Antibody Recognition of a DUF2789 Domain-Containing Protein from Rhodocyclales

The starting design was an antibody Fv whose heavy chain (HC) and light chain (LC) sat together against a largely helical surface of the target, a DUF2789 domain-containing protein from Rhodocyclales. All structures and binding effects described here came from computation rather than measurement.

Target sequence: MEAQTHSMASLFAQLGLPATPADIDNFIAERRHLCQGITICDAPFWTEMQRRFLKEGIILDADWTGVIDQLNARLSG

Starting design: VH: EVKLVESGGDLVKPGGSLKLSCAASGFTFSDFTMSWVRQTPDKRLEWVATILSYGGNTYYPDSVKGRFTISRDNAKNTLYLQMSSLKSEDTAMYYCARTDVEGPLSFAYWGQGTTVTVSS VL: DIELTQSPSSLTVTAGEKVTMSCKSSQSLYLKDFNRNYLTWYQQKPGQPPKLLIYWASTRASGVPDRFTGSGSGRDFTLTISSVQAEDLAVYYCQNTAKSPLTFGAGTKLELK

Co-folded model of the target and the binder:
């Protein structure tokens, strides 16, 4: 019963988004063209509540750092 | 106009408990992350607790973790801080603070503060 | 925990002078995924709560006069007041907003001759 680690699926669930691997892949594929030259929290497709979590909750919980690095890399590609 | 009004500060003995309140108005309370920040008598500022708007997660520094609980009642536009096992080093002015719209975890609005004194 | 060291602890100036004060962090406050330095400055006048001046090291908060300028990156940050006015007498605090726990410097007290 180790503490739950943070994952891409748990991030998507926290954001209220469908969180299967296919859902995550589709989310990213549909939105990659919107992320050129902008940071993850500035992307236009977040709701205000999702944006606030990405701005604040990630800083307050360092366990998200690797997941956010991965998401940002995938959205920028 | 954004307004934050703290209340509930008092003189308590070490080991005691106290609950602070912060009444909020002038903004959609449920949309914003809220925090408690305290200023000790030597004028040092110390972050005490944060409760997120999204998901309601709470965060504390080690100095108060397990002793203090931040909570909010969005229907009443009120932020709370339940303090227990109070120590003399908890003596401070306690501010209710709201984050800036753009600057994350930067506190754009503060109340007037409420004073907690812990002494034997 | 990130420790912020502010210097000088106090200074006394004449109205109209340019002042510079320092905030040094024990760890970098640059967050690469956000491409910003997460350092905030506050002004606190006697008997008042702190007032937000600058966030992201160099972005002035709404209503803050142009004479206040934040600069620096990584671990080294500076607040500059280009021409000090009487109403600028205050203690100035820097704050880490890059990593929990959120921490503050001890402050720089600005006094007028």
């Amino acid at each position: 019963m180790e503490a739950q680690t943070h994952s891409m699926a748990s991030l998507f669930a926290q954001l209220g988004l469908p969180a299967t691997p296919a859902d995550i892949d589709n989310f990213i594929a549909e939105r990659r063209h919107l992320c050129q030259g902008i940071t993850i929290c500035d992307a236009p497709f977040w709701t205000e509540m999702q944006r606030r979590f990405l701005k604040e909750g990630i800083i307050l919980d360092a366990d998200w750092t690797g997941v956010i690095d991965q998401l940002n890399a995938r959205l920028s590609g | 106009e954004v307004k934050l009004v703290e209340s509930g500060g008092d003189l308590v003995k070490p080991g005691g408990s106290l609950k602070l309140s912060c009444a909020a108005s002038g903004f959609t309370f449920s949309d914003f992350t809220m925090s408690w920040v305290r200023q000790t008598p030597d004028k040092r500022l110390e972050w005490v607790a944060t409760i997120l708007s999204y998901g309601g997660n709470t965060y504390y520094p080690d100095s108060v973790k397990g002793r203090f609980t931040i909570s909010r009642d969005n229907a009443k536009n009120t932020l709370y801080l339940q303090m227990s096992s109070l120590k003399s080093e908890d003596t401070a002015m306690y501010y209710c603070a709201r984050t800036d719209v753009e600057g994350p975890l930067s506190f754009a609005y503060w109340g007037q503060g409420t004073t907690v004194t812990v002494s034997s | 925990d990130i420790e912020l060291t502010q210097s000088p602890s106090s200074l006394t100036v004449t109205a109209g002078e340019k002042v510079t004060m320092s905030c040094k962090s024990s760890q970098s406050l640059y967050l690469k995924d956000f491409n910003r330095n997460y350092l905030t400055w506050y002004q606190q006048k006697p008997g008042q709560p702190p007032k937000l001046l600058i966030y992201w090291a160099s972005t002035r908060a709404s209503g803050v006069p142009d004479r206040f300028t934040g600069s620096g990156s990584g671990r080294d940050f500076t607040l500059t007041i280009s021409s000090v006015q009487a109403e600028d007498l205050a203690v100035y605090y820097c704050q880490n907003t890059a990593k929990s726990p959120l921490t503050f410097g001890a402050g720089t007290k600005l006094e007028l001759k």

Numbering runs sequentially along each chain and follows no antibody scheme. Binder residues are marked HC or LC, and unmarked residues belong to the target.

HC Trp47, HC Thr50, HC Tyr59, HC Leu105, LC Ser100 and LC Leu102 surrounded Leu60. HC Thr33 and HC Thr99 hydrogen-bonded to Glu56, and HC Glu102 formed a salt bridge with Lys55. On one flank, CDR-H2 lay against Leu15, Met49 and Phe53. On the other, CDR-L1 met Ile40, Cys41, Ile59 and the region around Asp69. In each round, edits were made to the parent, the best design up to that point, and the variant was compared with it.

Round 1. HC Thr99Val, in CDR-H3, appeared inconsequential for predicted binding. The threonine had hydrogen-bonded to Glu56, whereas valine, similar in shape but lacking a hydroxyl, only grazed it. That bond was apparently dispensable, perhaps because HC Thr33 also served the carboxylate. The parent was retained.

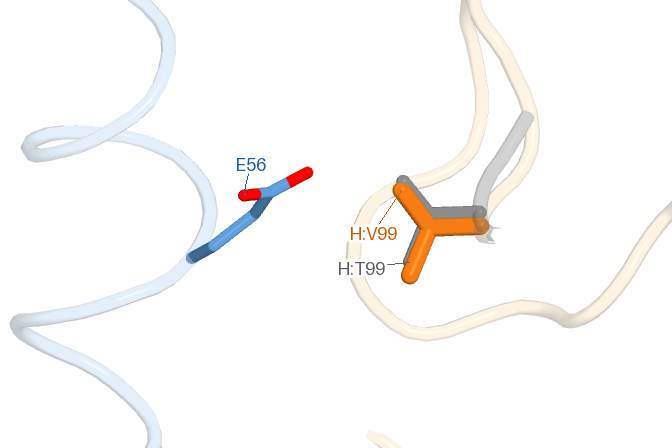
HC Thr99Val beside Glu56, with the old side chain in gray, the new one in orange and the target in blue. Throughout, dashed lines are the polar contacts of just the one model drawn; a bond that most other predictions lack is treated as absent in the text.

Round 2. It would seem that HC Thr33Ser, in CDR-H1, together with LC Tyr38Met, in CDR-L1, left predicted affinity higher. The serine kept the hydrogen bond to Glu56 without threonine's packing, and the methionine only brushed Ile59, against which the tyrosine had rested. HC Leu52 shifted from Gly57 to Glu56, and HC Tyr54 gained contacts with Gln14 and Gly16, while the HC Thr99 hydrogen bond and the packing of LC Leu31 were lost. Slimmer side chains may have let the interface resettle, but neither edit could be credited alone. Both were carried forward.

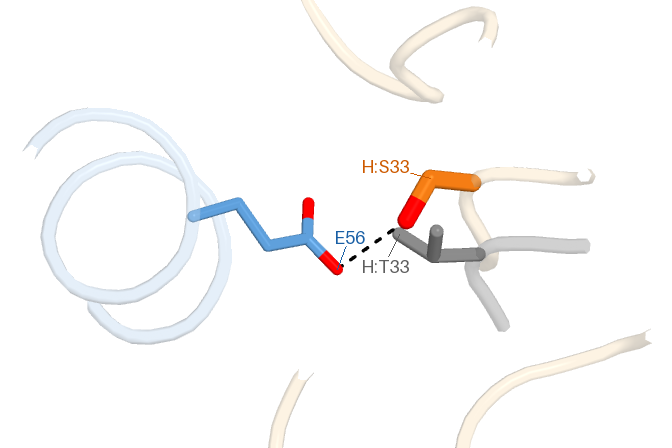
HC Thr33Ser beside Glu56.

Round 3. The HC Ser33Arg edit severely compromised predicted affinity. The serine had hydrogen-bonded to Glu56, but the arginine variant could not be placed on the target with confidence. Although arginine complements a carboxylate in charge, it was probably too long for a site that had accommodated serine and threonine. The parent stood.

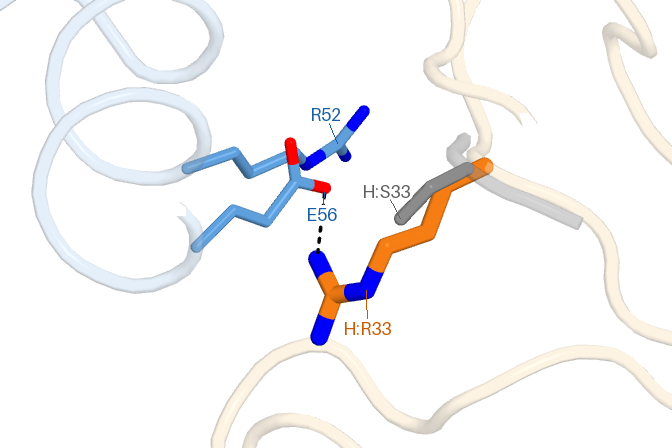
HC Ser33Arg near Arg52 and Glu56.

Round 4. Judged against the parent, HC Asp31Glu, in CDR-H1, and HC Tyr54Leu, in CDR-H2, conferred improved binding in the model. The glutamate preserved a backbone hydrogen bond to Arg52 but gave up the aspartate's packing on Met49. The tyrosine had touched Gln14, Leu15 and Met49 and hydrogen-bonded to the backbone of Leu15 and Gly16. Leucine instead settled on Met49 and Phe53, a nonpolar pair suited to an aliphatic side chain, and HC Asn57 gained a hydrogen bond to Trp64. The contributions of the two edits were not separated here, and both entered the new parent.

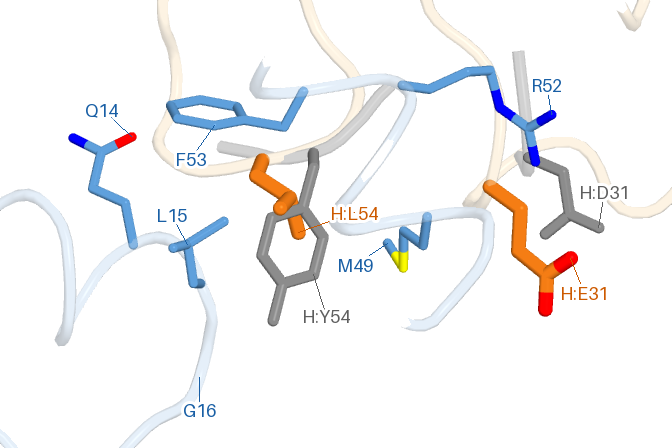
HC Tyr54Leu and HC Asp31Glu with Gln14, Leu15, Gly16, Met49, Arg52 and Phe53.

Round 5. LC Leu31Ser, in CDR-L1, appeared neutral for computed binding. The leucine had by then only skimmed Ile59, so little was given up when serine made no lasting contact. The bond from HC Asn57 to Trp64 also disappeared, suggesting that it was not essential. The edit was not adopted.

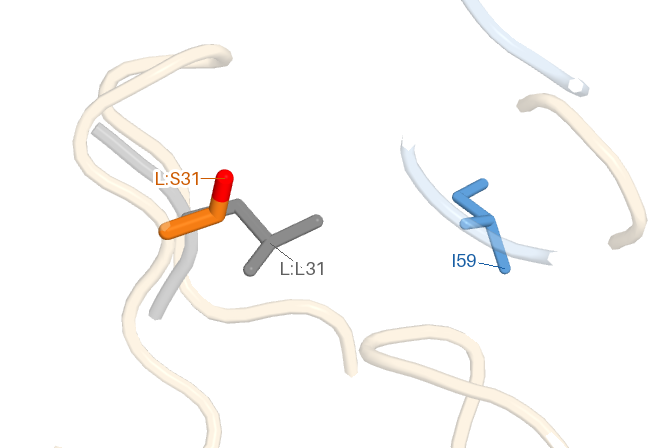
LC Leu31Ser near Ile59.

Round 6. The reversion HC Leu54Tyr seemed to leave predicted affinity lower. Tyrosine kept the leucine's contacts with Met49 and Phe53, added packing on Gln14 and Leu15, and hydrogen-bonded to the backbone from Gln14 to Gly16. HC Asn57, however, lost its bonds to both Gln14 and Trp64. The larger ring may have disturbed its neighbor, or its polar contacts may not have repaid the cost of shedding water. This single edit showed that leucine was preferred despite touching less of the target, and leucine stayed.

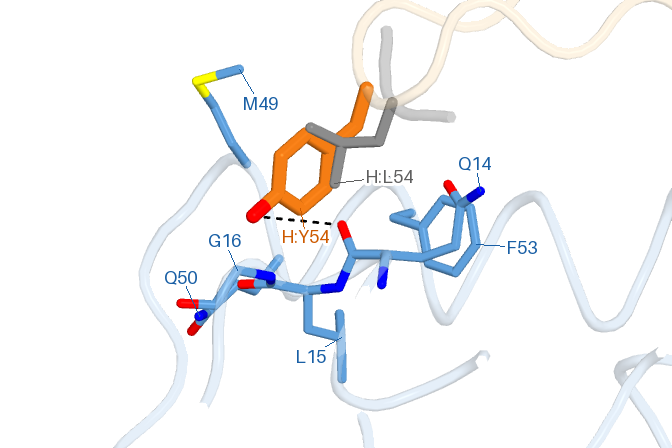
HC Leu54Tyr with Gln14, Leu15, Gly16, Met49, Gln50 and Phe53.

Round 7. The paired reversions HC Glu31Asp and HC Ser33Thr compromised modelled affinity. Both positions kept their hydrogen bonds, to Arg52 and Glu56 respectively, while aspartate regained packing on Met49 and threonine on Glu56. The HC Asn57 bond to Trp64 was lost, but that had been tolerated in round 5. The contacts therefore offered no clear explanation, and neither edit could be singled out. The parent was kept.

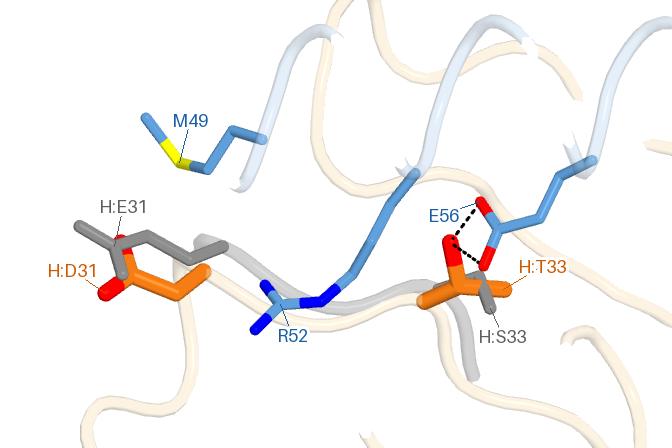
HC Glu31Asp and HC Ser33Thr with Met49, Arg52 and Glu56.

Round 8. Relative to the parent, HC Ser53Ala and HC Gly55Arg, both in CDR-H2, conferred no appreciable change in predicted binding. Alanine, like serine, scarcely reached Met49. Arginine packed on Gln14 and hydrogen-bonded to its backbone, where glycine had made only glancing contact, and HC Asn57 again let go of Trp64. A flexible side chain at the rim may gain little from such a bond, since water competes for it. Neither edit was taken up.

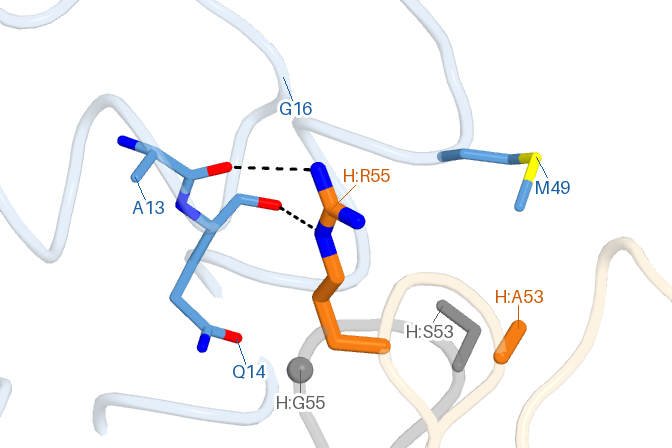
HC Gly55Arg and HC Ser53Ala near Ala13, Gln14, Gly16 and Met49.

Round 9. LC Lys99Tyr and LC Leu102Phe, both in CDR-L3, appeared highly detrimental to predicted binding. The tyrosine lost the lysine's marginal contact with Ile59. The phenylalanine touched Ile59 as well as the leucine's partner, Leu60, but HC Trp47 came away from Leu60. CDR-H3 gained contacts with Lys55 and Glu56, while CDR-H2 lost contacts with Met49 and Gln14. The ring may have crowded the pocket around Leu60, although the tyrosine's part could not be excluded. The parent remained.

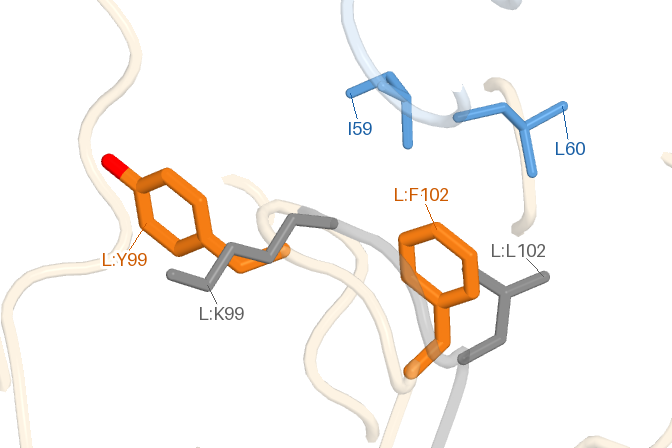
LC Leu102Phe and LC Lys99Tyr with Ile59 and Leu60.

Round 10. It would seem that HC Tyr59Leu, in CDR-H2, with HC Leu105Thr, in CDR-H3, left computed affinity much lower. The new leucine still packed on Leu60 and Asp61 but could not reproduce the tyrosine's hydrogen bond to Asp61. The shorter, more polar threonine retained Ile59 and Leu60 but no longer reached Glu56, and HC Trp47 lost touch with Leu60. Two walls of the same pocket had changed at once, and either could have been responsible. Both edits were discarded.

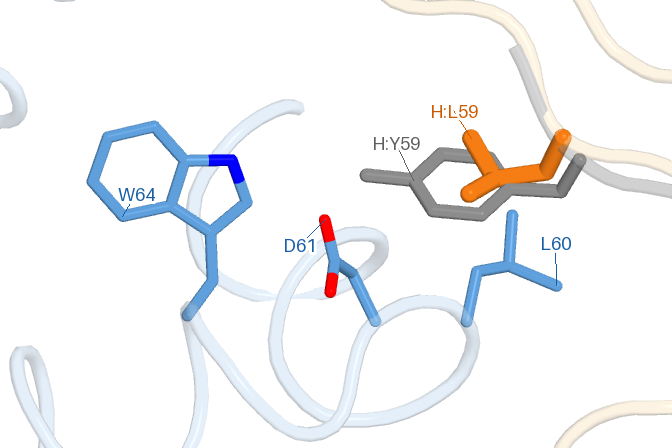
HC Tyr59Leu with Leu60, Asp61 and Trp64.

Round 11. The combination of HC Phe32Leu, in CDR-H1, and HC Tyr59Asp reduced predicted affinity. Leucine packed on Arg52, as phenylalanine had. Aspartate kept contact with Leu60 but lost both the packing and the hydrogen bond with Asp61, and the contacts of HC Trp47 with Leu60 and HC Asn57 with Trp64 lapsed. A short carboxylate was plausibly a poor neighbor for a leucine and another acid, though it was not tested alone. The parent was unchanged.

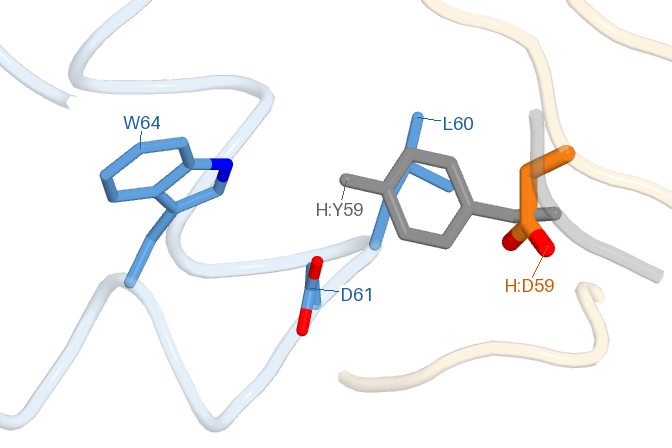
HC Tyr59Asp with Leu60, Asp61 and Trp64.

Round 12. Judged against the parent, HC Leu105Asn conferred greatly diminished binding in the model. Leucine had spanned Glu56, Ile59 and Leu60, whereas asparagine missed Ile59. Elsewhere, HC Leu54 picked up Gln50 and HC Asn57 released Trp64. Because the two side chains are close in size, this single edit pointed to a need for nonpolar character against Ile59 and Leu60, in keeping with round 10. Leucine was retained.

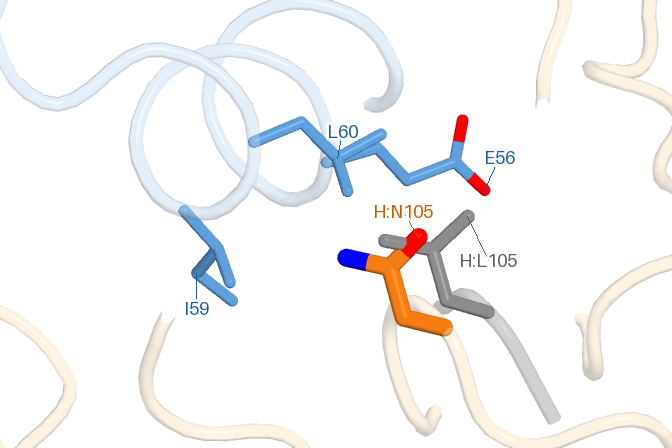
HC Leu105Asn with Glu56, Ile59 and Leu60.

Round 13. LC Ser100Asp and LC Leu102Ser, in CDR-L3, appeared strongly detrimental to modelled binding. The aspartate preserved both the backbone-to-backbone hydrogen bond with Ile59 and the packing on Leu60. The new serine lost the leucine's hold on Leu60 entirely, while HC Leu105 slipped off Glu56 and HC Asn57 off Trp64. Opening a gap beside Leu60 and placing a charge next to it could each have been costly. Neither edit was carried forward.

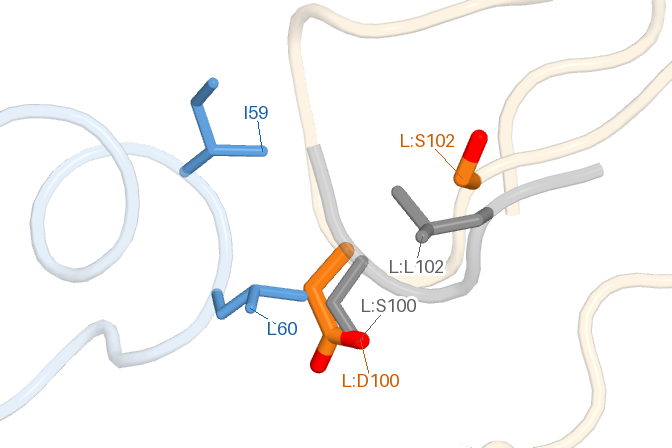
LC Ser100Asp and LC Leu102Ser with Ile59 and Leu60.

Round 14. HC Tyr59Lys with HC Thr99Val seemed to leave predicted affinity far lower. Lysine touched Leu60 but, despite its complementary charge, made none of the tyrosine's contacts with Asp61. The HC Asn57 bond to Trp64 was also absent. Valine, like threonine, hardly met Glu56, and it had been neutral on the earlier parent of round 1. The lysine was thus the likelier cause, presumably because it lacked the tyrosine's broad ring and well-placed hydroxyl. The parent stood.

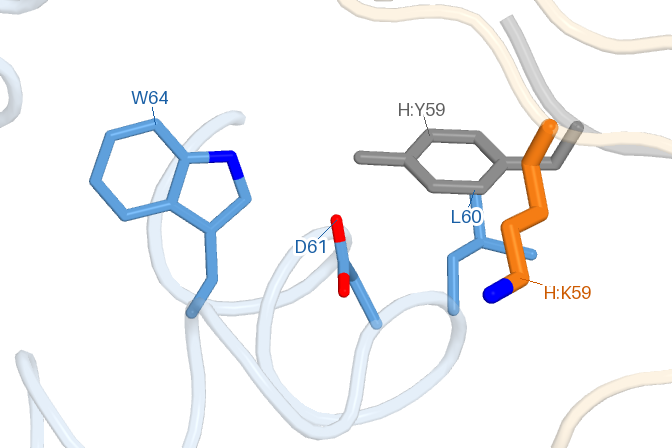
HC Tyr59Lys with Leu60, Asp61 and Trp64.

Round 15. The edits HC Leu105Lys and LC Phe34Trp, the latter in CDR-L1, sharply compromised computed affinity. In the parent, the leucine covered Glu56, Ile59 and Leu60, and the phenylalanine lay on Lys55, Ile58 and Ile59. The variant yielded no reliable bound arrangement, so its contacts were unknown. Burying a charge at HC position 105 would fit the earlier results with polar residues there, but the bulkier tryptophan may also have contributed. Both edits were dropped.

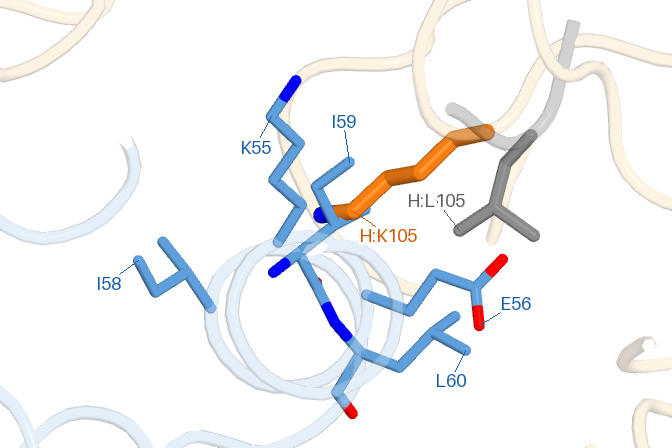
HC Leu105Lys laid onto the parent's pose, with Lys55, Glu56, Ile58, Ile59 and Leu60.

Round 16. Compared with the parent, HC Ser53Gly and HC Thr99Tyr conferred weaker predicted binding. Glycine stayed as marginal to Met49 as serine had been. Tyrosine packed on Glu56 and hydrogen-bonded to it, where threonine had barely reached. New contacts arose from HC Val101 to Arg52 and Lys55 and from LC Asp33 to Asn72, but HC Thr50 left Leu60 and HC Asn57 lost both its hydrogen bonds. The large ring may have shifted the fit, or glycine may have loosened CDR-H2. The parent was kept.

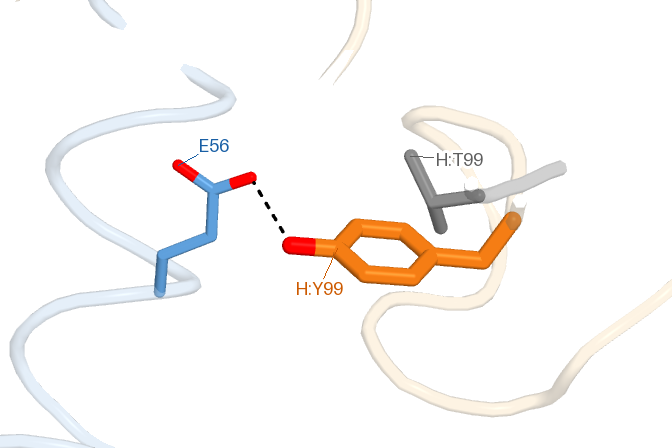
HC Thr99Tyr beside Glu56.

Round 17. HC Ser30Asp, in CDR-H1, appeared inconsequential for predicted binding. Both side chains made only fleeting contact with Met49, and the rest of the interface was unaltered. The added charge probably remained in solvent. The edit was not adopted.

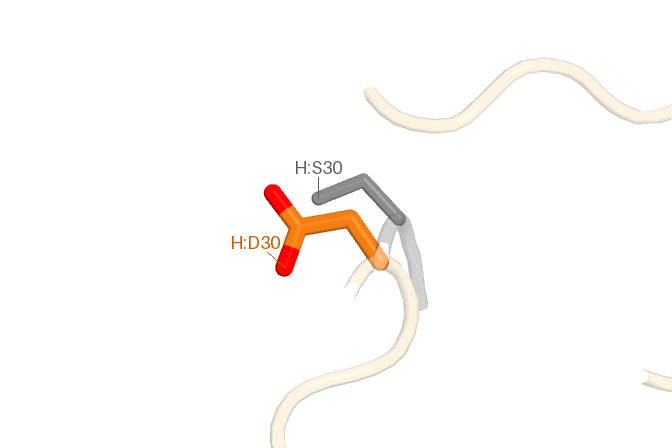
HC Ser30Asp, with no target residue close enough to be drawn.

Round 18. It would seem that LC Asp33His, in CDR-L1, left predicted affinity higher. The aspartate had packed on Ile58 and made a backbone hydrogen bond to Thr39, but its negative charge lay close to Asp69. Histidine gave up the Thr39 bond, kept the Ile58 contact and hydrogen-bonded to Asp69. Exchanging a repulsive neighbor for a hydrogen-bond donor was the likely source of the gain, and the edit was carried forward.

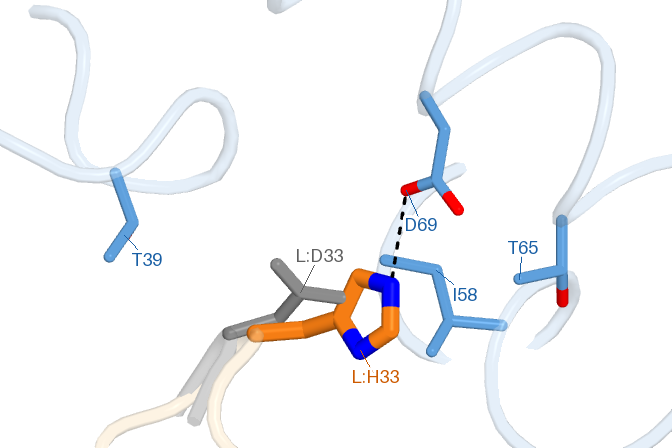
LC Asp33His with Thr39, Ile58, Thr65 and Asp69.

The variant from round 18 was the best design overall. It carried HC Asp31Glu, HC Thr33Ser, HC Tyr54Leu, LC Asp33His and LC Tyr38Met. Its interface was modelled with confidence, and it was predicted to bind far better than the starting design.

Final design: VH: EVKLVESGGDLVKPGGSLKLSCAASGFTFSEFSMSWVRQTPDKRLEWVATILSLGGNTYYPDSVKGRFTISRDNAKNTLYLQMSSLKSEDTAMYYCARTDVEGPLSFAYWGQGTTVTVSS VL: DIELTQSPSSLTVTAGEKVTMSCKSSQSLYLKHFNRNMLTWYQQKPGQPPKLLIYWASTRASGVPDRFTGSGSGRDFTLTISSVQAEDLAVYYCQNTAKSPLTFGAGTKLELK

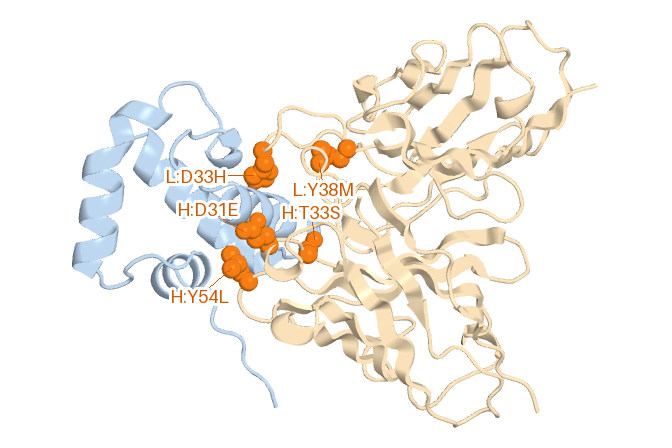
The whole final complex, with the target in pale blue, the binder in pale orange and the side chains that differ from the start as orange spheres.

The predictions favored a close, largely nonpolar enclosure of the target's Ile59 and Leu60. Leucine at HC position 105 had the most direct support. LC Leu102 and HC Tyr59, which also hydrogen-bonded to Asp61, were changed only in paired edits, but every such variant fared worse. HC Trp47, HC Thr50 and LC Ser100 completed the pocket, and LC Phe34 covered the adjoining Lys55, Ile58 and Ile59.

Around this center, the predictions favored a small hydroxyl side chain at HC position 33 for Glu56, leucine over tyrosine at HC position 54 for Met49 and Phe53, and histidine over aspartate at LC position 33 for Asp69. HC Glu31 and LC Met38 arrived with other edits, so their individual value remained uncertain, while HC positions 30 and 55 and LC position 31 tolerated the changes tried. The changes to avoid, on these predictions, were polar or charged replacements in the Leu60 pocket, an acid facing Asp69, and added bulk in confined positions, even when it offered a complementary charge or extra contacts.